Substitutions in a minibinder against autophagy-related protein 16-1

The target is autophagy-related protein 16-1 from Neoptera, possibly a single domain of it.

Target sequence: MAAKFLGEPSKVVSGSHDRTLKIWDLRNKACIETKFTGSSCNDLVTSDGAGSTIISGHFDQRIRFWDTRAESSSNDILLEGKVTSLDLSRDTNYLLSCVRDDTVKLIDLRMKKIIGSFSADGFKVAFDWTRAAFSPDGQYIAAGSSDGSVFIWSVATHMVENVLKNHAAYLLETQVYRAKSVPRQKEKENKIEEEDQRNRTSS

Starting binder sequence: MSEVERVKMQIKEAQGRQEEKIRELIRKYQRSVREAEEEGEGEAERKEQALEDLEAEAEEAAKRYQEEMLRLVRELKAAKLRAAS

In silico complex, binder last:
């Protein structure tokens, strides 16, 4: 779940796995609006200090653009994998999206179009929380691979500048992958269903 | 030791620290799972929480490592340019 201020000090937007975006008024500690996104929100950013535009990334392979006054998103971008993270450039003109198709996409926010794609041999996006980020000067992109290596690309050339390995990180990938081989929600539902069936049979 | 070599050493040291951090997080997770299995009460929920904690801590560790590696690679590039001039 992700949360960001909407430019007003009293208002926050949150995105959730329950397929909603919620706008909160901190003065009242109340949800004042719910937007139905249609898919689990994995990350979100707000595009300016006014908080009029929300950009959300989703499990259904879409980036959605929301005007806070509108009920539905507009100008959605379809990707080829789940969105794991979003990062906004300092000048707010560009967006990075880390994607479960083993790429990082560069998006021009004025055109709402993909203008670059970063990938490399050995770069894998296996976690739903994998993050990609701009350097502060916007010249580089860094992203963590599932084996724990950090890949660094030049934005200008689209080429890998460095790969910084980590010998222990494969162990982490194995632990998390094994734990998530059956989605937790589906696993809980199956377990409850099995218990209900056993109880009916025994009675 | 040259500036380039010093930055390369800092990169290697940061890699070692991240390795130790990852191993620590895995040990903490495995301990929490063992405790949930041994105590039995709320086992499924406690295992689920342990996994969520592991993921959150791993994400934070990866973010810090990514930020540090990005800084060090930029320093390495600058040091190489200074050595060539």
């Amino acid at each position: 779940m992700a949360a960001k201020f909407l430019g007003e000090p009293s208002k926050v937007v949150s995105g959730s796995h329950d397929r909603t975006l919620k706008i909160w008024d901190l003065r009242n500690k109340a949800c004042i609006e719910t937007k139905f996104t249609g898919s689990s929100c994995n990350d979100l950013v707000t595009s300016d200090g006014a908080g009029s535009t929300i950009i959300s990334g989703h499990f259904d392979q879409r980036i959605r653009f929301w005007d806070t006054r509108a009920e539905s998103s507009s100008n959605d971008i379809l990707l080829e994998g789940k969105v794991t993270s979003l990062d906004l450039s300092r000048d707010t003109n560009y967006l990075l999206s880390c994607v479960r198709d083993d790429t990082v996409k560069l998006i021009d926010l004025r055109m709402k179009k993909i203008i670059g794609s970063f990938s490399a041999d050995g770069f894998k996006v296996a976690f739903d929380w994998t993050r990609a980020a701009f350097s502060p000067d916007g010249q580089y992109i860094a992203a963590g691979s599932s084996d724990g290596s950090v890949f660094i690309w030049s934005v200008a050339t689209h080429m890998v500048e460095n790969v910084l390995k980590n010998h222990a990180a494969y162990l982490l990938e194995t632990q998390v992958y094994r734990a998530k081989s059956v989605p937790r929600q589906k696993e809980k539902e199956n377990k409850i269903e099995e218990e209900d069936q056993r109880n009916r049979t025994s009675s | 030791m040259s500036e380039v070599e010093r930055v390369k050493m800092q990169i290697k040291e940061a890699q070692g620290r991240q390795e130790e951090k990852i191993r620590e997080l895995i040990r903490k997770y495995q301990r929490s799972v063992r405790e949930a299995e041994e105590e039995g009460e709320g086992e499924a929920e406690r295992k689920e929480q342990a996994l969520e904690d592991l993921e959150a801590e791993a994400e934070e560790a990866a973010k810090r490592y990514q930020e540090e590696m990005l800084r060090l690679v930029r320093e390495l590039k600058a040091a190489k340019l200074r050595a060539a001039s």

All structures and binding effects described here are computed predictions rather than measurements.

The first candidate has leucine in place of the binder's Glu55 and tryptophan in place of its Lys77, second-helix residues that form salt bridges with target Lys180 and Glu161, respectively. The result is a large predicted gain, and this becomes the baseline. The binder shifts, with Trp77 lying against target Phe134 to Pro136 and Tyr140 to Ala142, while Leu55 only grazes target Val176. Burial of the large ring is a likely cause, though neither substitution is tested alone.

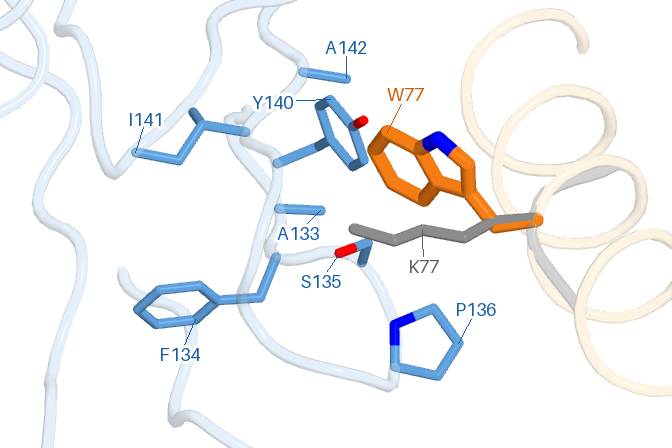
Tryptophan (orange) in place of Lys77 (gray, old binder overlaid on the new pose), with target residues including Phe134, Pro136 and Tyr140 in blue. Each close-up shows one of several predicted models, with close polar atoms joined by dashes; the description keeps to bonds found in a majority of the models.

The next candidate puts valine in place of Arg23, which touches target Leu171 from the first helix, and arginine in place of Glu59, which contacts target Phe127 and hydrogen-bonds to target Trp129. A large predicted loss follows. Val23 scarcely reaches the leucine, and Arg59 keeps only the phenylalanine contact. Losing either the packing or the hydrogen bond could be responsible.

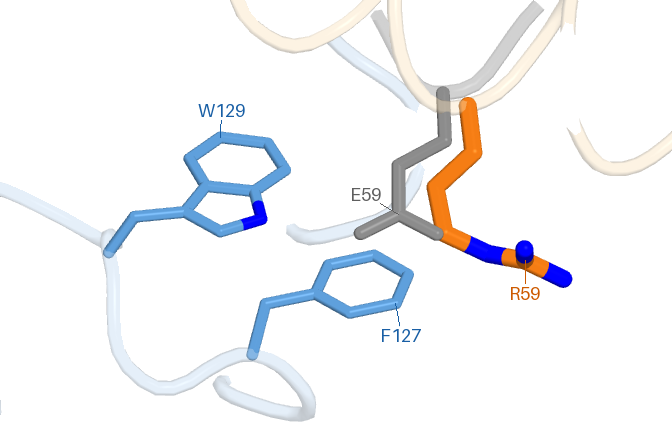
Arginine in place of Glu59, beside target Phe127 and Trp129.

Leucine in place of Gln18, which brushes target Asn166 and Ala168, comes with lysine in place of Glu35, which has no lasting target contact. Predicted binding is about the same, and neither is kept. Leu18 rests on target Ala168 and Lys35 stays free, so the added nonpolar contact seems to be worth little.

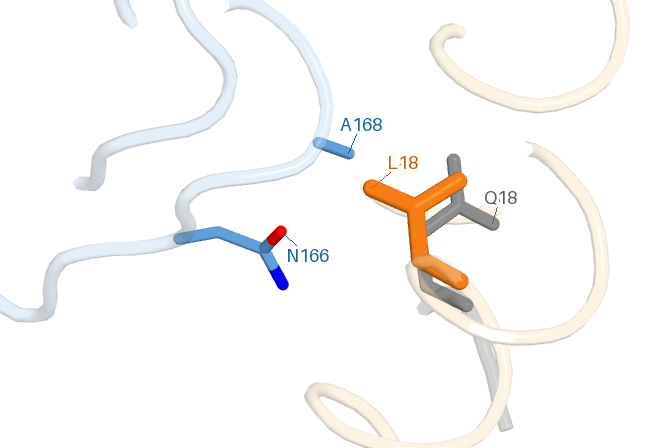
Leucine in place of Gln18, with target Asn166 and Ala168.

Another candidate has alanine in place of Ile26, which sits against target Leu171 and Gln175, and glycine in place of Leu70, which meets target Arg131 and Ala142. The predicted loss is large, and the binder can no longer be placed reliably. Both substitutions remove nonpolar bulk from the interface, and glycine may also weaken the second helix.

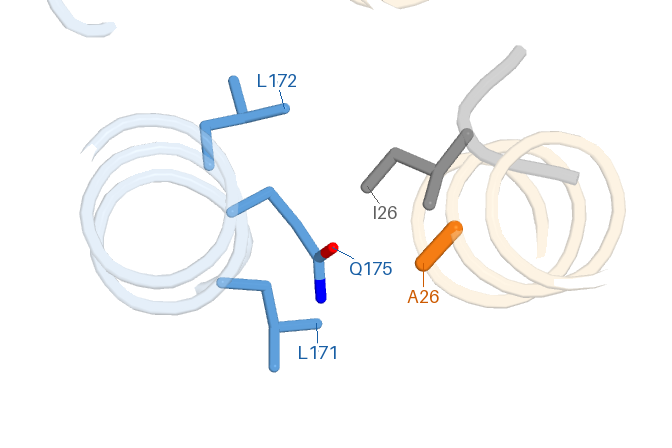
Alanine in place of Ile26, with target Leu171, Leu172 and Gln175.

Threonine goes in place of Gln66 and isoleucine in place of Leu81. The glutamine touches target Trp129 and Gly144 and hydrogen-bonds to the backbone of target Arg131, while the leucine touches target Pro136. This gives a predicted loss. Thr66 contacts target Gly144 and Gly148, and Ile81 contacts target Pro136 and Asp137. Threonine is probably too short to make the backbone bond, and both new side chains branch close to the main chain, which suits helices less well.

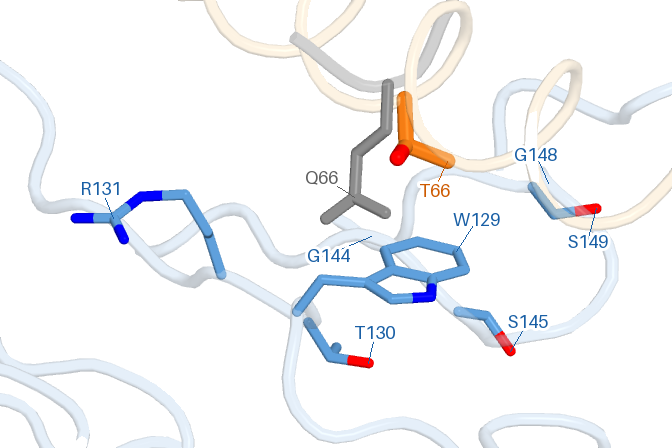
Threonine in place of Gln66, near target Trp129, Arg131, Gly144 and Gly148.

Leucine in place of Lys47, which has no regular partner on the target, is paired with glycine in place of Ala62, which rests on target Trp129. The prediction hardly moves, and the baseline stands. Leu47 just reaches target Arg184, and Gly62 retains a faint contact with the tryptophan, suggesting that the alanine methyl is not essential.

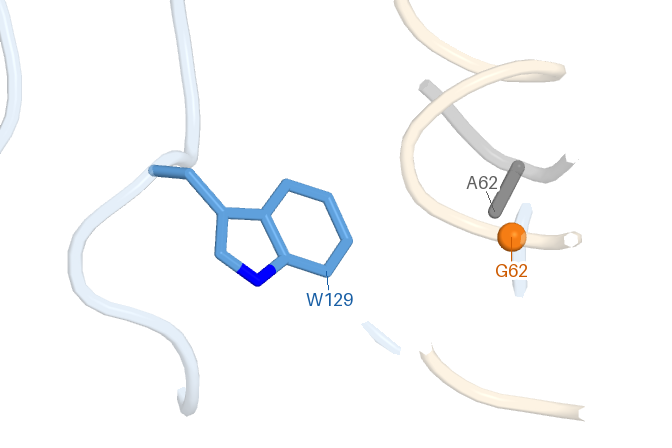
Glycine in place of Ala62, next to target Trp129.

Next come isoleucine in place of Tyr29, which skims target Gln175 and Ala179, and glutamine in place of Glu59, the partner of target Phe127 and Trp129. There is no clear predicted change, and neither carries forward. Ile29 settles against target Gln175, and binder Val33 gains contact with target Ala179 and Val182, while Gln59 keeps only the phenylalanine. Either the hydrogen bond to target Trp129 is dispensable or the new packing offsets its loss.

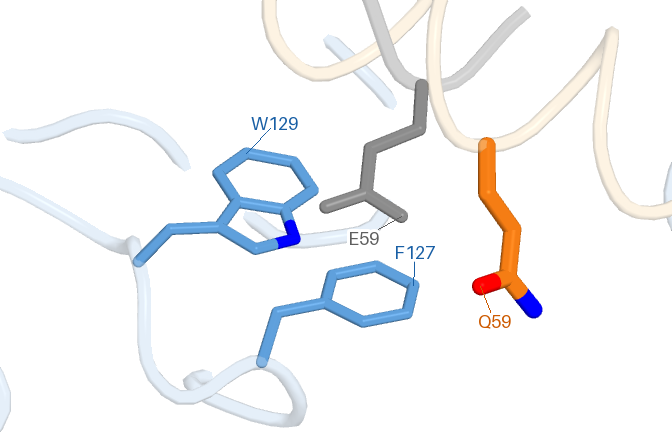
Glutamine in place of Glu59, beside target Phe127 and Trp129.

The following candidate has glutamine in place of the same Tyr29 and phenylalanine in place of Trp77, which covers the target patch around Pro136 and Tyr140. It brings a predicted gain and becomes the baseline, with Leu55 retained. Gln29 has no steady contact, and Phe77 lies against target Ser135, Tyr140 and Ile152. Binder Gln15 and Gln18 also pick up contacts with target Asn166. The benefit could come from either substitution, perhaps through these adjustments elsewhere.

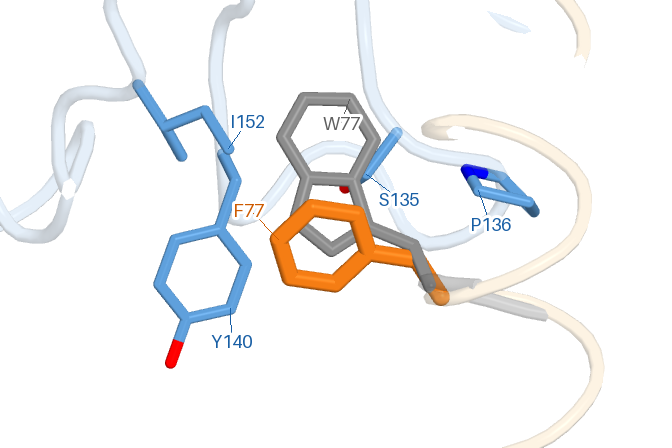
Phenylalanine in place of Trp77, the old binder overlaid on the new pose, with target Ser135, Pro136, Tyr140 and Ile152.

Tryptophan in place of Arg34, which lacks a steady target contact, accompanies methionine in place of Phe77, the neighbor of target Ser135, Tyr140 and Ile152. The outcome is a predicted loss. Trp34 finds no partner, and Met77 touches the same residues as before. A flexible chain may fill this patch less well than a flat ring, although the contacts alone do not explain the difference.

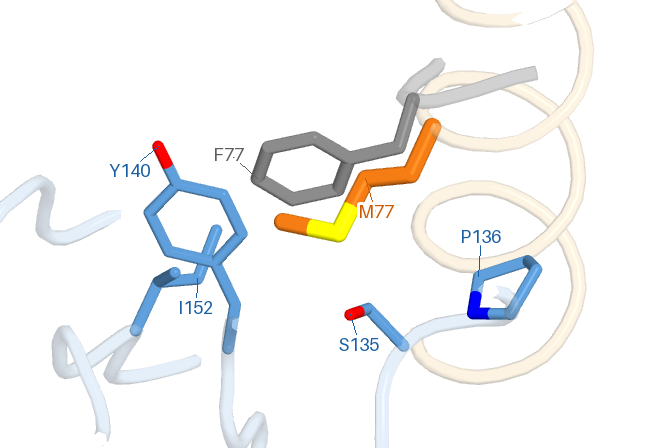
Methionine in place of Phe77, with target Ser135, Pro136, Tyr140 and Ile152.

Glutamine goes in place of Glu24, which is off the interface, and tryptophan in place of Phe77 on that same patch. Predicted binding stays level, so the baseline keeps Glu24 and Phe77. Gln24 makes no lasting contact, and Trp77 regains its broader footprint. Both rings appear to fit, which cautions against crediting phenylalanine alone for the earlier gain.

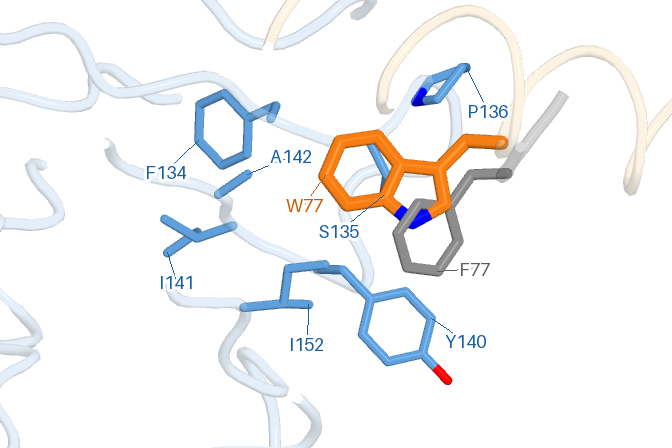
Tryptophan in place of Phe77, among target residues including Phe134, Pro136, Tyr140 and Ile152.

Phenylalanine in place of Ile26, which nestles among target Leu171, Leu172, Gln175 and Val176, is combined with threonine in place of Lys63, which lies on target Trp129. A large predicted loss results. The binder shifts, Phe26 holds only target Leu171, and Thr63 barely meets the tryptophan. The ring may be too bulky for this stretch of target helix, though the shorter threonine could also contribute.

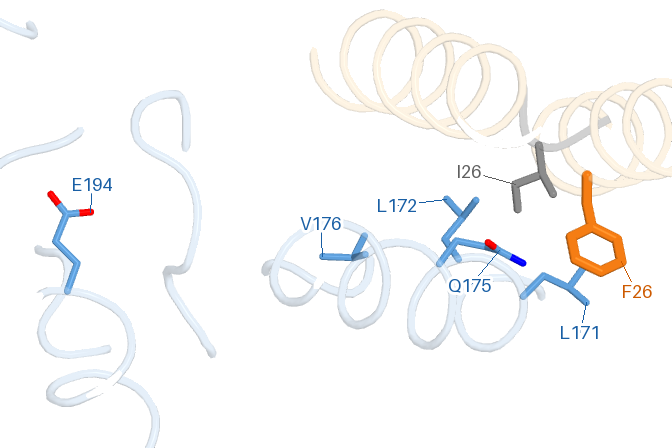
Phenylalanine in place of Ile26, near target Leu171, Leu172, Gln175 and Val176.

A further candidate puts valine in place of Gln30, in light contact with target Gln175, and asparagine in place of Val73, which leans on target Ile152. It shows a large predicted loss, with no dependable bound arrangement. A plausible reason is the cost of burying a polar amide against a nonpolar side chain.

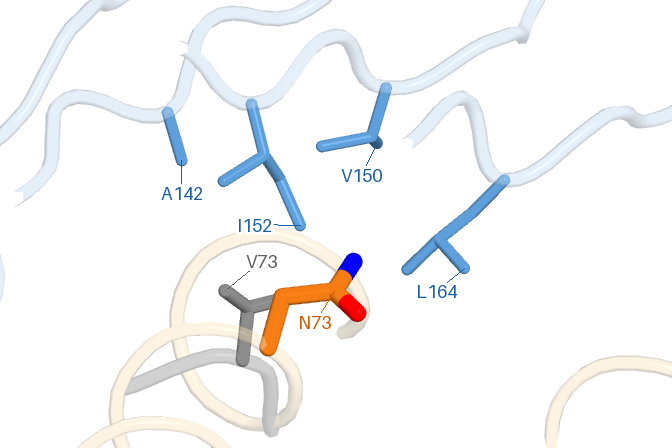
Asparagine in place of Val73, overlaid on the baseline pose, with target Ala142, Val150, Ile152 and Leu164.

Lysine goes in place of Glu19, which touches target Leu171, and arginine in place of Val73, the partner of target Ile152. Here too the predicted loss is large and the binder's placement is uncertain. Both candidates that alter Val73 fit a need for a compact nonpolar residue there, but the charge reversal at binder position 19 may also matter.

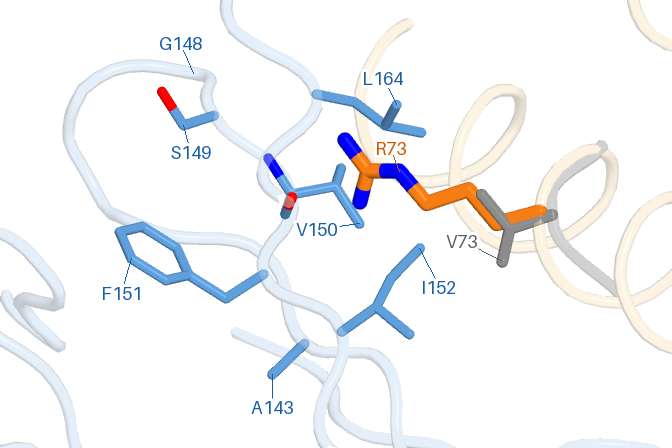
Arginine in place of Val73, overlaid on the baseline pose, near target Val150, Phe151, Ile152 and Leu164.

Toward the end of the second helix, phenylalanine goes in place of Ala78, which grazes target Pro136, and lysine in place of Leu81, which now contacts target Asp137. The pair gives a predicted loss, even though Phe78 presses on the proline and Lys81 forms a salt bridge with the aspartate. First-helix contacts with target Asn166 and Leu171 are lost, which may outweigh these additions.

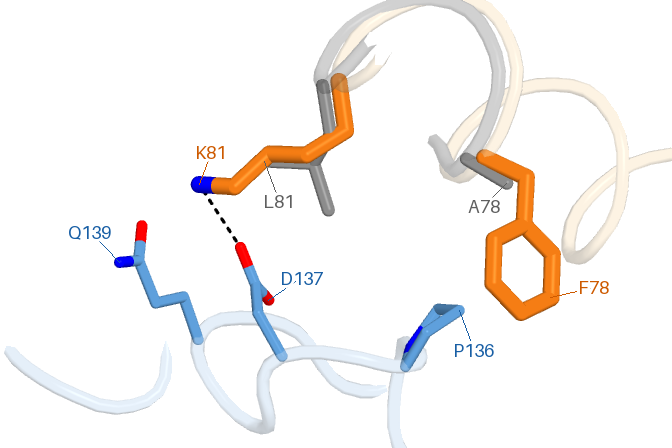
Lysine in place of Leu81 and phenylalanine in place of Ala78, with target Pro136, Asp137 and Gln139.

Tryptophan in place of Gln15 comes with glutamine in place of Tyr65. Binder Gln15 hydrogen-bonds to the backbone of target Lys165, and both old residues hydrogen-bond to target Asn166. The prediction is a loss. Trp15 spreads over target Leu164 to His167, while Gln65 has no steady contact. The added packing apparently cannot replace the hydrogen bonds to this loop.

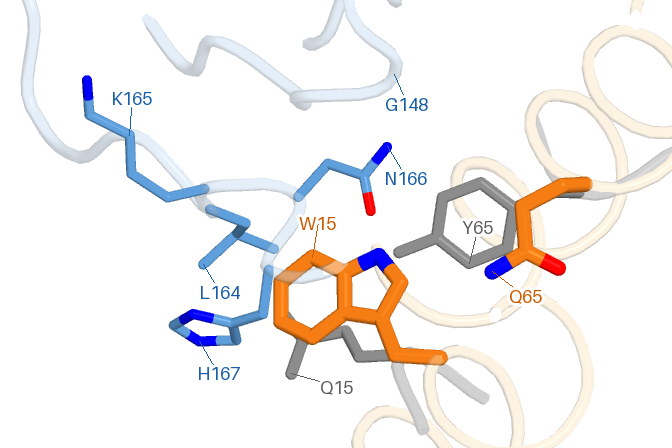
Tryptophan in place of Gln15 and glutamine in place of Tyr65, near target Leu164, Lys165, Asn166 and His167.

The best design overall has glutamine in place of Tyr29, leucine in place of Glu55 and phenylalanine in place of Lys77. It shows a large predicted gain over the start, with a confidently modelled interface.

Final binder sequence: MSEVERVKMQIKEAQGRQEEKIRELIRKQQRSVREAEEEGEGEAERKEQALEDLLAEAEEAAKRYQEEMLRLVRELFAAKLRAAS

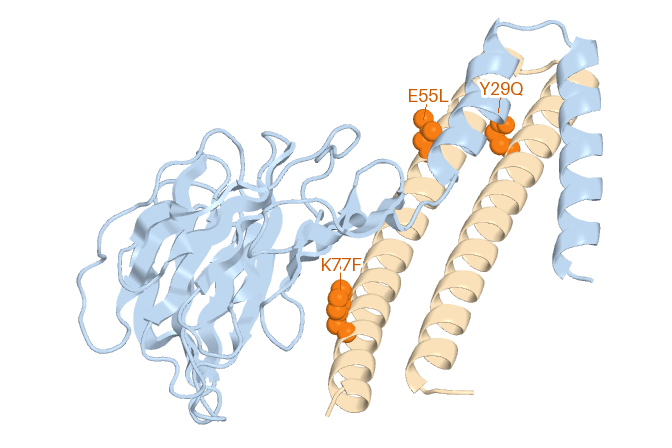
The final complex, with the target pale blue, the binder pale orange and side chains that differ from the start as orange spheres.

The predictions favor an aromatic ring, phenylalanine or tryptophan, at binder position 77 against target Ser135 and Tyr140. They also favor aliphatic side chains of matching size: binder Ile26 on the target helix around Leu171, binder Leu70 on target Ala142, and binder Val73 on target Ile152. Around these, the favored design keeps hydrogen bonds from binder Gln15 and Tyr65 to the target's Lys165 and Asn166 loop, and from binder Gln66 to the backbone of target Arg131. Glutamate or glutamine appears acceptable at binder position 59.

Because substitutions come in pairs, each preference is an inference. With that limit, the predictions disfavor shrinking or enlarging binder Ile26, stripping the side chain from position 70, placing polar or charged residues at 73 or arginine at 59, and trading the hydrogen bonds at 15 and 65 for extra bulk.